Biochemist: The target is the Defective in cullin neddylation protein from Neocallimastigaceae, possibly just one domain of it. The binder is a nanobody, and both chains are numbered sequentially.

Target: MDFFRSMKNKIPSLREELNDSEIFKKIYRFAFLFGRQETQRSLELDIAIGLWQLLLPNKFKHLELWCDYLQNEYKRAISRDTWNLLLEFVNTVDEKMTNYDADGAWPVLIDNFVEYAKPIINNEN

Starting nanobody: QVQLQESGGGLVQAGGSLRLSCAASERTLSRYTMGWFRQGPGKEREFAAAISWKGYMTYYADSVKGRFTISRDNDKNTVYLQMNSLKPDDTAVYYCAASKNEVSPLLFLPEEYDYWGQGTQVTVSS

Here is the predicted structure of the unmutated complex.
């Protein structure tokens, strides 16, 4: 838990830089490396969820649903590719996911999340 | 300012159940992550449960997991804590709290919460 408190304390000092999309992208990608254990290539799920909750408020409309899906359905560590591609998903796919291309080069996890989420989102109006 | 008011506390025998309610003065509770904390005699205030603003994520202290259920009713602008299988160690003043954060890995910490209720006493007799 000291890990997340330390990360939260650093975020306010970076707030202006986080408004720049290219700087944010670099900080976001670095967070994976910072959270990953040295002996592992992937990021433990609980660490990934916590970091997403610190980095993506007000940036990802469905952050809460994404975290719930991962915790209850997926339950596995997060690869670097999935971590990086989630930010791409956030930046390019609309809030109702109407422009999501299931034949695109998305990780299976993101495909499965979209399939899970669309009925729920459409019922939210 | 959001004003929070807890209700539903009281005296109950061990093994019994109570349902706490937390109502807001305004129709904006659906915009907050909500938490329940408790403070037993001579103890520090400790986390019990939280529910995210849309209700998809729930969080529980290990000491209450499986026995307590947090829920929210946006139409009534109210958050609930259903407490089952109560034990004497559950005796405490229970506080409702609201956080401006949508979700957070730090919701077990009191400093994550911006608004607090006055508390409701729960006493569990053996």
């Amino acid at each position: 838990m000291d890990f997340f408190r330390s990360m939260k304390n650093k975020i306010p000092s970076l707030r202006e830089e986080l408004n720049d999309s290219e700087i944010f992208k670099k900080i976001y990608r670095f967070a994976f490396l910072f959270g990953r254990q040295e002996t592992q290539r992937s990021l433990e799920l609980d660490i990934a969820i916590g970091l997403w909750q610190l980095l993506l408020p007000n940036k990802f409309k469905h952050l809460e649903l994404w975290c719930d899906y991962l915790q209850n359905e997926y339950k596995r560590a997060i690869s670097r590719d999935t971590w990086n591609l989630l930010l791409e998903f956030v930046n390019t796919v609309d809030e109702k996911m109407t422009n999501y291309d299931a034949d695109g080069a998305w990780p299976v996890l993101i495909d499965n999340f979209v399939e899970y989420a669309k009925p729920i989102i459409n019922n939210e109006n | 300012q959001v004003q929070l008011q807890e209700s539903g506390g009281g005296l109950v025998q061990a093994g019994g159940s109570l349902r706490l309610s937390c109502a807001a003065s305004e129709r904006t509770l659906s915009r907050y992550t909500m938490g329940w904390f408790r403070q037993g005699p001579g103890k520090e205030r400790e986390f019990a449960a939280a529910i995210s603003w849309k209700g998809y994520m729930t969080y529980y202290a290990d000491s209450v997991k499986g026995r307590f259920t947090i829920s929210r009713d946006n139409d009534k602008n109210t958050v609930y804590l259903q407490m089952n299988s109560l034990k004497p160690d559950d005796t405490a003043v229970y506080y409702c709290a609201a956080s401006k954060n949508e979700v957070s890995p730090l919701l077990f910490l009191p400093e994550e919460y911006d608004y607090w209720g006055q508390g409701t006493q729960v006493t569990v007799s053996s």

What is the site like?

Structural biologist: It is mostly helical. The nanobody's CDR2 meets the target around Glu64 and Asp68, while CDR3 lies across Phe4, Arg5, Lys8 and Leu54. All structures here are models, and every verdict on binding is computed rather than measured. Each trial is compared with the template, the best design so far.

Biochemist: What does Ser104Gln do in CDR3?

Structural biologist: Predicted affinity falls. The serine only grazes the target's Gln53, and with glutamine the model finds no reliable binding pose. The longer side chain may be hard to accommodate.

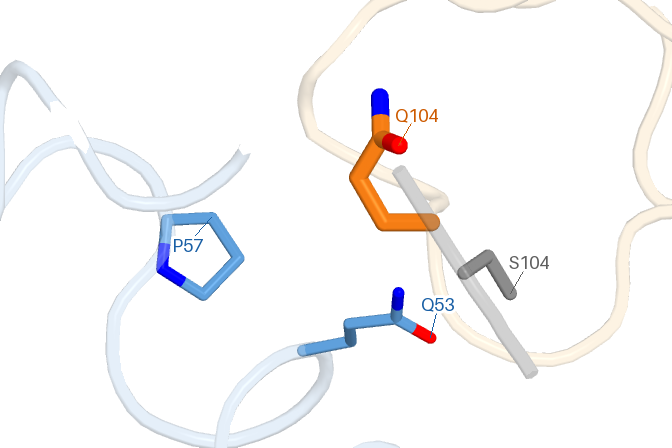
Ser104Gln overlaid on the template's pose near target Gln53 and Pro57, with the old side chain gray, the new one orange and target residues blue. Only one of the repeated predictions is pictured each time, with dashes for its possible hydrogen bonds; the text counts only contacts that most of the models share.

Biochemist: And Leu106Val, in the same loop?

Structural biologist: It scores below the template. Leucine rests against the target's Met1, Phe4, Arg5 and Lys8, whose long side chains all offer nonpolar surface. Valine leaves the pose uncertain, perhaps because it is too short to span that patch.

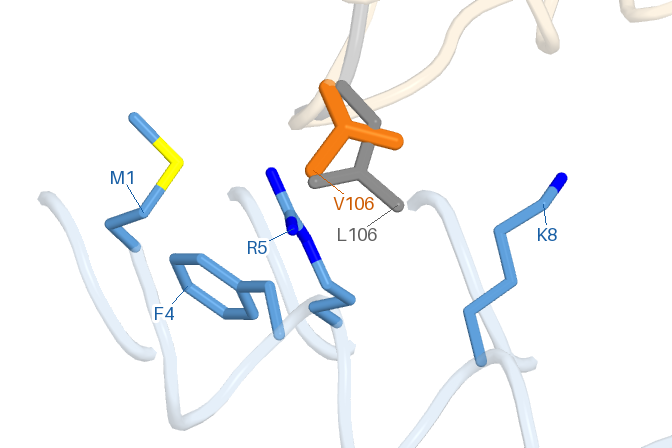
Leu106Val with target Met1, Phe4, Arg5 and Lys8.

Biochemist: How does Trp53Gln fare in CDR2?

Structural biologist: Predicted affinity is higher, so it becomes the template. The tryptophan hydrogen-bonds to the target's Glu64, whereas the glutamine hardly touches it. The contacts don't explain the gain, though a smaller polar residue may suit the loop better than a bulky ring.

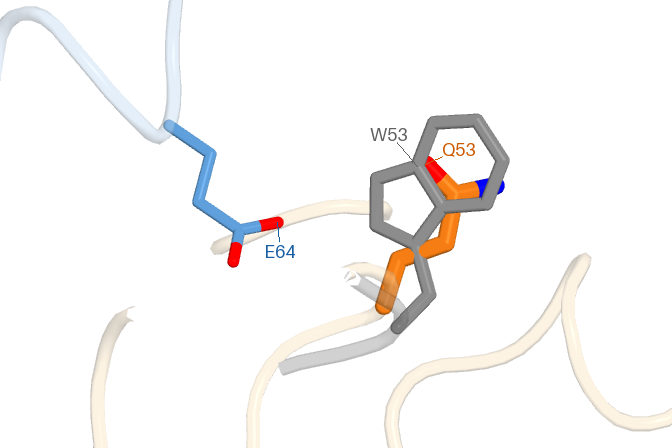
Trp53Gln beside target Glu64.

Biochemist: What about Glu102Leu in CDR3?

Structural biologist: Predicted affinity falls sharply. The glutamate only brushes the target's Pro57, Asn58, Phe60, Leu63 and Glu64, yet leucine yields no dependable pose. Such light contacts hardly account for that; the loop may need a polar or charged group here.

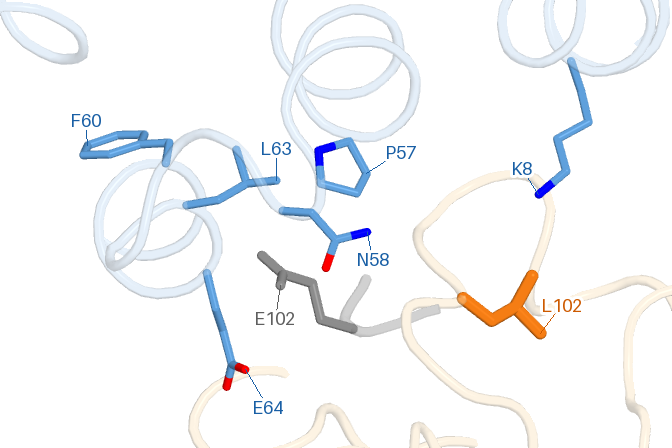
Glu102Leu overlaid on the template's pose, with target Lys8, Pro57, Asn58, Phe60, Leu63 and Glu64.

Biochemist: What happens with Leu106Arg?

Structural biologist: It is predicted to weaken binding greatly. The template's leucine lies against the target's Phe4, Arg5 and Lys8, and with arginine no convincing complex emerges. A positive charge beside two basic residues is probably unwelcome. Together with the valine result, this suggests that both reach and nonpolar character matter.

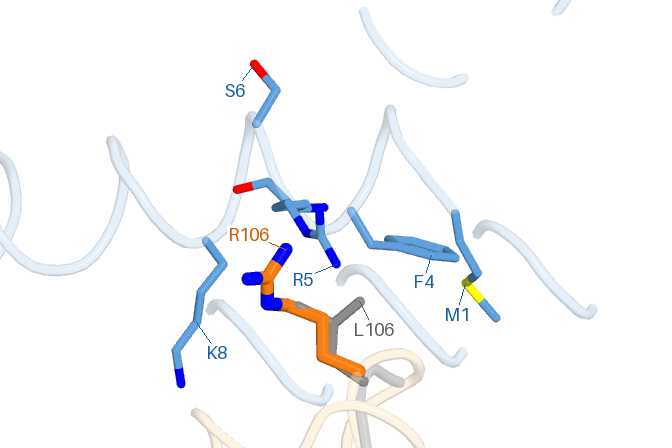
Leu106Arg overlaid on the template's pose, with target Met1, Phe4, Arg5, Ser6 and Lys8.

Biochemist: And Asn101Thr, also in CDR3?

Structural biologist: Predicted affinity rises, and the mutation joins Trp53Gln in the template. Asparagine skims the target's Lys8, while threonine makes no lasting contact. Over in CDR2, however, the nanobody's Gln53 gains a backbone hydrogen bond to the target's Glu64. The benefit may therefore be indirect, through how the loops sit.

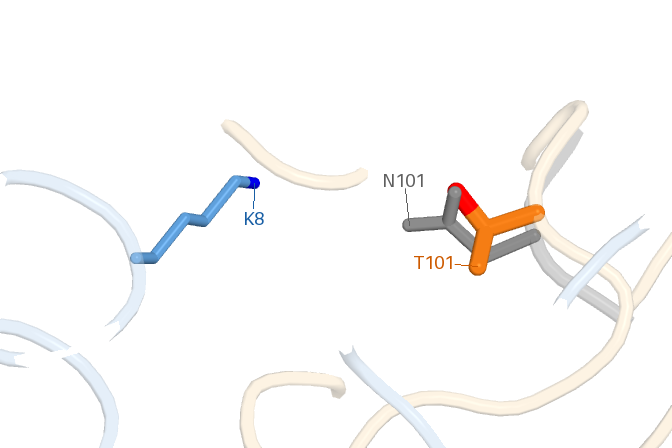
Asn101Thr near target Lys8.

Biochemist: How does CDR2 respond to Gly55Thr?

Structural biologist: That scores far below the template. The glycine's backbone hydrogen-bonds to the target's Glu64, and with threonine the model cannot place the nanobody reliably. Glycine allows backbone angles that a branched residue resists, so threonine may distort the turn around the glutamate.

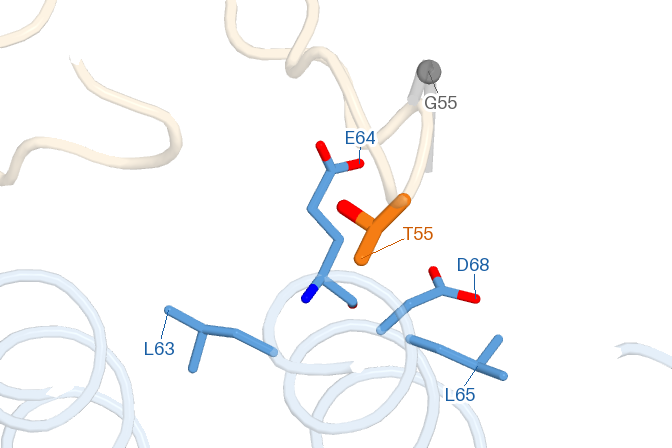
Gly55Thr overlaid on the template's pose, with target Leu63, Glu64, Leu65 and Asp68.

Biochemist: What does Ser52Asn do nearby?

Structural biologist: Predicted affinity is much lower. The serine sits against the target's Glu64 and hydrogen-bonds to it. Asparagine can donate hydrogen bonds too, but gives no trustworthy pose. Presumably the small hydroxyl fits a spacing that the larger amide cannot.

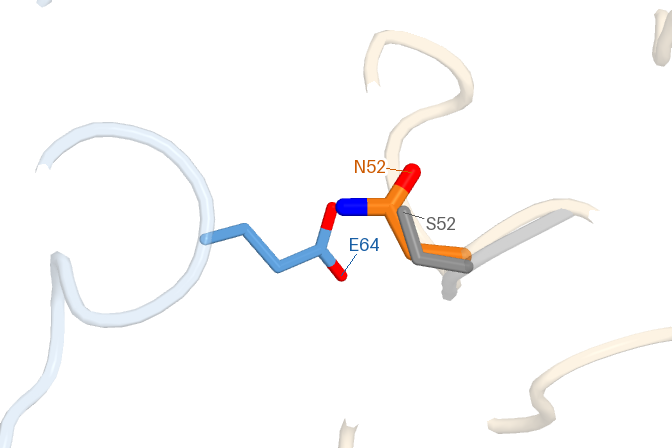
Ser52Asn overlaid on the template's pose beside target Glu64.

Biochemist: And Tyr56Pro, along the same loop?

Structural biologist: Predicted affinity falls steeply. Tyrosine hydrogen-bonds through its backbone to the target's Glu64, leans on Glu64, Leu65 and Asp68, and hydrogen-bonds to Glu124. Proline has no backbone NH, aromatic ring or hydroxyl, and the pose becomes uncertain. Any of those losses could contribute.

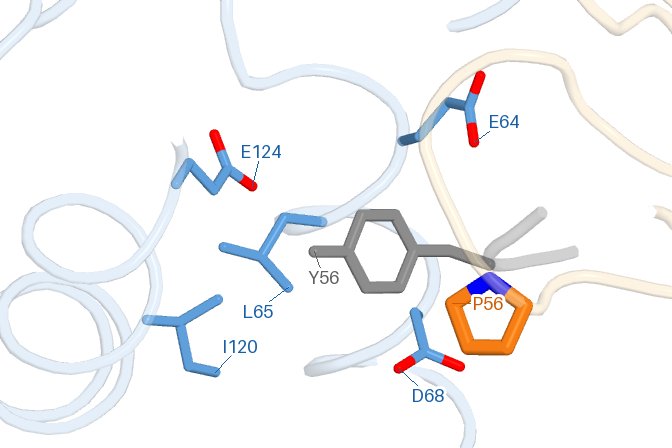
Tyr56Pro overlaid on the template's pose, with target Glu64, Leu65, Asp68, Ile120 and Glu124.

Biochemist: What if that position takes Tyr56Glu?

Structural biologist: This too is predicted to weaken binding severely, with no settled pose. Glutamate keeps the backbone NH, so that group alone seems insufficient. It gives up the ring and would bring negative charge among the target's Glu64, Asp68 and Glu124. Both substitutions point to the value of the tyrosine side chain.

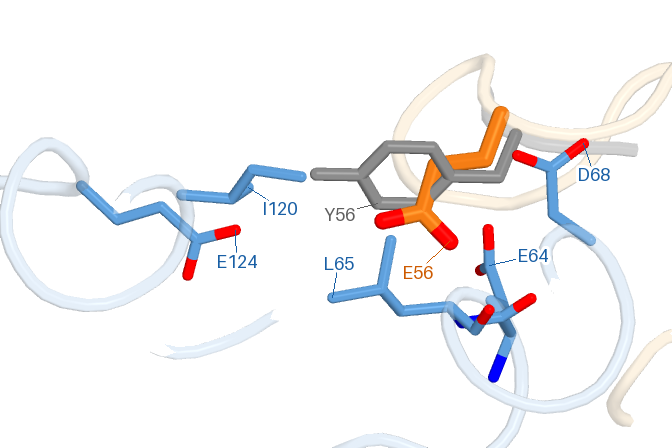
Tyr56Glu overlaid on the template's pose, with target Glu64, Leu65, Asp68, Ile120 and Glu124.

Biochemist: How does Glu102Leu behave now that the template carries Thr101?

Structural biologist: Again it scores far below the template. Here the glutamate nestles against the target's Pro57, and leucine once more leaves the complex poorly defined. Leucine could in principle pack on a proline, so nonpolar contact is probably not all that the glutamate supplies.

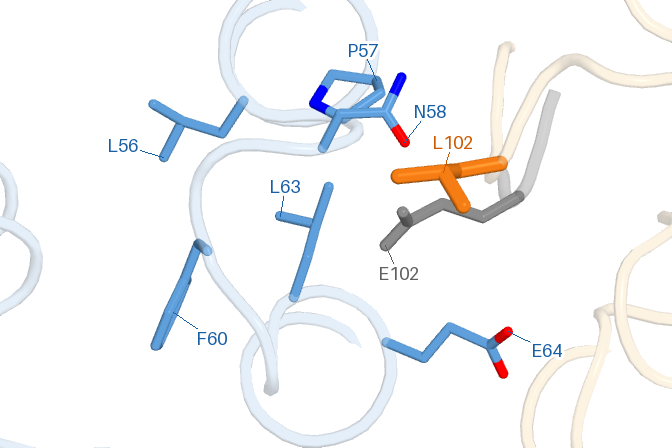
Glu102Leu overlaid on the template's pose, with target Leu56, Pro57, Asn58, Phe60, Leu63 and Glu64.

Biochemist: What about Thr33Ser in CDR1?

Structural biologist: Predicted affinity is much higher, and the template takes on this mutation as well. Neither residue touches the target consistently, so contacts offer no explanation. Removing a methyl group might let the neighboring loops settle more comfortably, but that is conjecture.

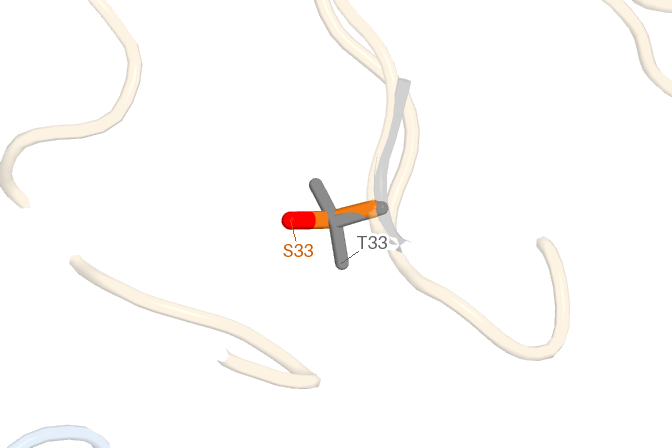
Thr33Ser, with no target residue close enough to be drawn.

Biochemist: Back in CDR3, what does Ser104Asn give?

Structural biologist: Predicted affinity is lower. Serine grazes the target's Gln53, and asparagine grazes both Gln53 and Leu54 without forming a firm interaction. As with glutamine, the extra bulk appears to bring nothing useful.

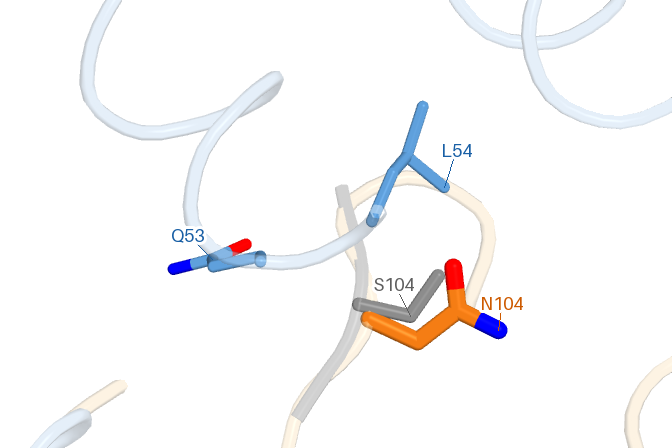
Ser104Asn with target Gln53 and Leu54.

Biochemist: And Gly55Ser in CDR2?

Structural biologist: It is predicted to weaken binding, although serine keeps the backbone hydrogen bond to the target's Glu64. The penalty is milder than with threonine, which fits a turn that prefers no side chain and tolerates a branched one least.

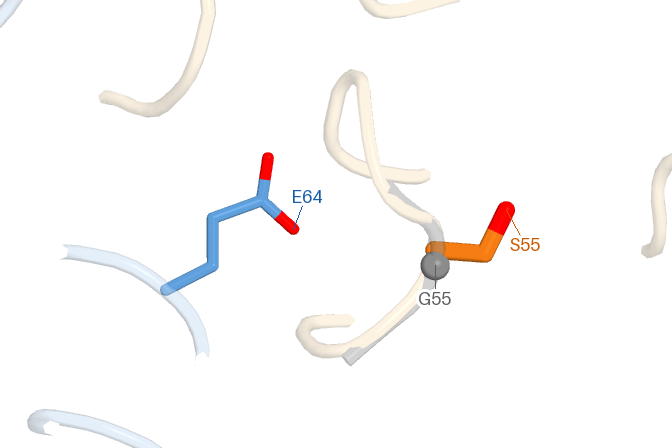
Gly55Ser beside target Glu64.

Biochemist: How does Ser104Thr compare with the template?

Structural biologist: It scores far below. Where serine scarcely meets the target's Gln53, threonine presses against it and hydrogen-bonds through both backbone and side chain. Those added contacts don't explain the loss. Every larger residue tried here does worse, so serine's small size may matter to the loop's shape.

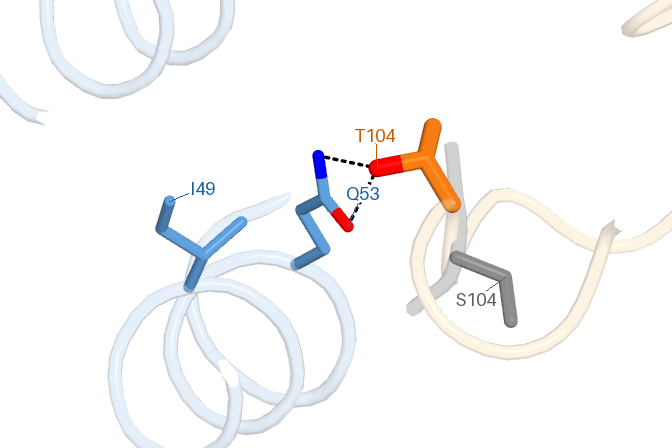
Ser104Thr with target Ile49 and Gln53, the template overlaid on the variant's pose.

Biochemist: What does Met57Ala do in CDR2?

Structural biologist: Predicted affinity falls a long way. Methionine lies on the target's Cys67 and Asp68, while alanine just brushes Glu64. The nanobody's Ser52 also stops packing against Glu64, and Gly55 loses its backbone hydrogen bond to it. The long side chain seems to brace the whole loop.

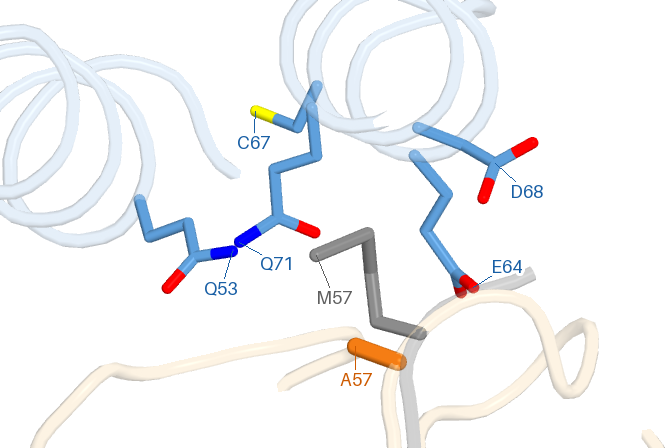
Met57Ala with target Gln53, Glu64, Cys67, Asp68 and Gln71.

Biochemist: Which design comes out best overall?

Structural biologist: The one carrying Thr33Ser/Trp53Gln/Asn101Thr. Its predicted affinity is much higher than the starting nanobody's, and its interface is modelled with confidence.

Final nanobody: QVQLQESGGGLVQAGGSLRLSCAASERTLSRYSMGWFRQGPGKEREFAAAISQKGYMTYYADSVKGRFTISRDNDKNTVYLQMNSLKPDDTAVYYCAASKTEVSPLLFLPEEYDYWGQGTQVTVSS

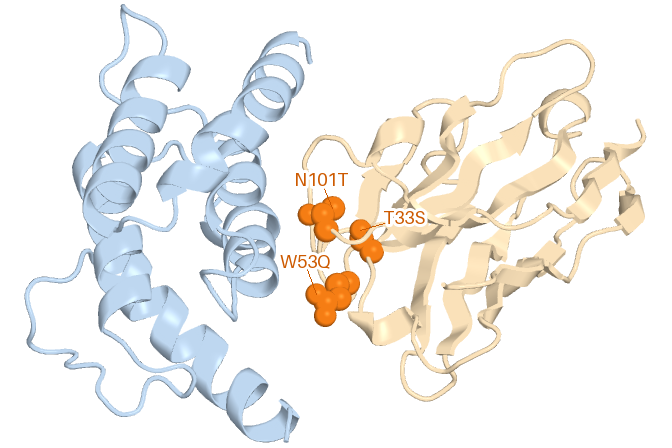
The final complex, with the target pale blue, the nanobody pale orange and the side chains that differ from the start as orange spheres.

Biochemist: So what does this target want from a binder?

Structural biologist: The predictions favor a CDR2 wrapped around the target's Glu64, with hydrogen bonds from Ser52 and the backbone of nanobody residues 53 to 56. That appears to need a small hydroxyl at 52 and glycine at 55. The aromatic Tyr56 covers the target's Leu65 and Asp68 and bonds to Glu124, while the long Met57 reaches Cys67.

In CDR3, they favor nonpolar contact: Val103 on the target's Gln53 and Leu63, Pro105 on its Phe4 and Leu54, and Leu106 across its Met1, Phe4, Arg5 and Lys8. The nanobody's Glu102 hydrogen-bonds to the backbone of target Asn58, and its Glu112 forms a salt bridge with target Lys8. Of these, only positions 102 and 106 are tested by mutation.

The models argue against enlarging nanobody positions 52, 55 or 104, shortening 57 or 106, putting proline at 56 or leucine at 102, and placing like charges beside the target's acidic or basic patches. They prefer serine at 33, glutamine at 53 and threonine at 101, all with little side-chain contact to the target, which suggests that supporting the loops can count for more than adding contacts.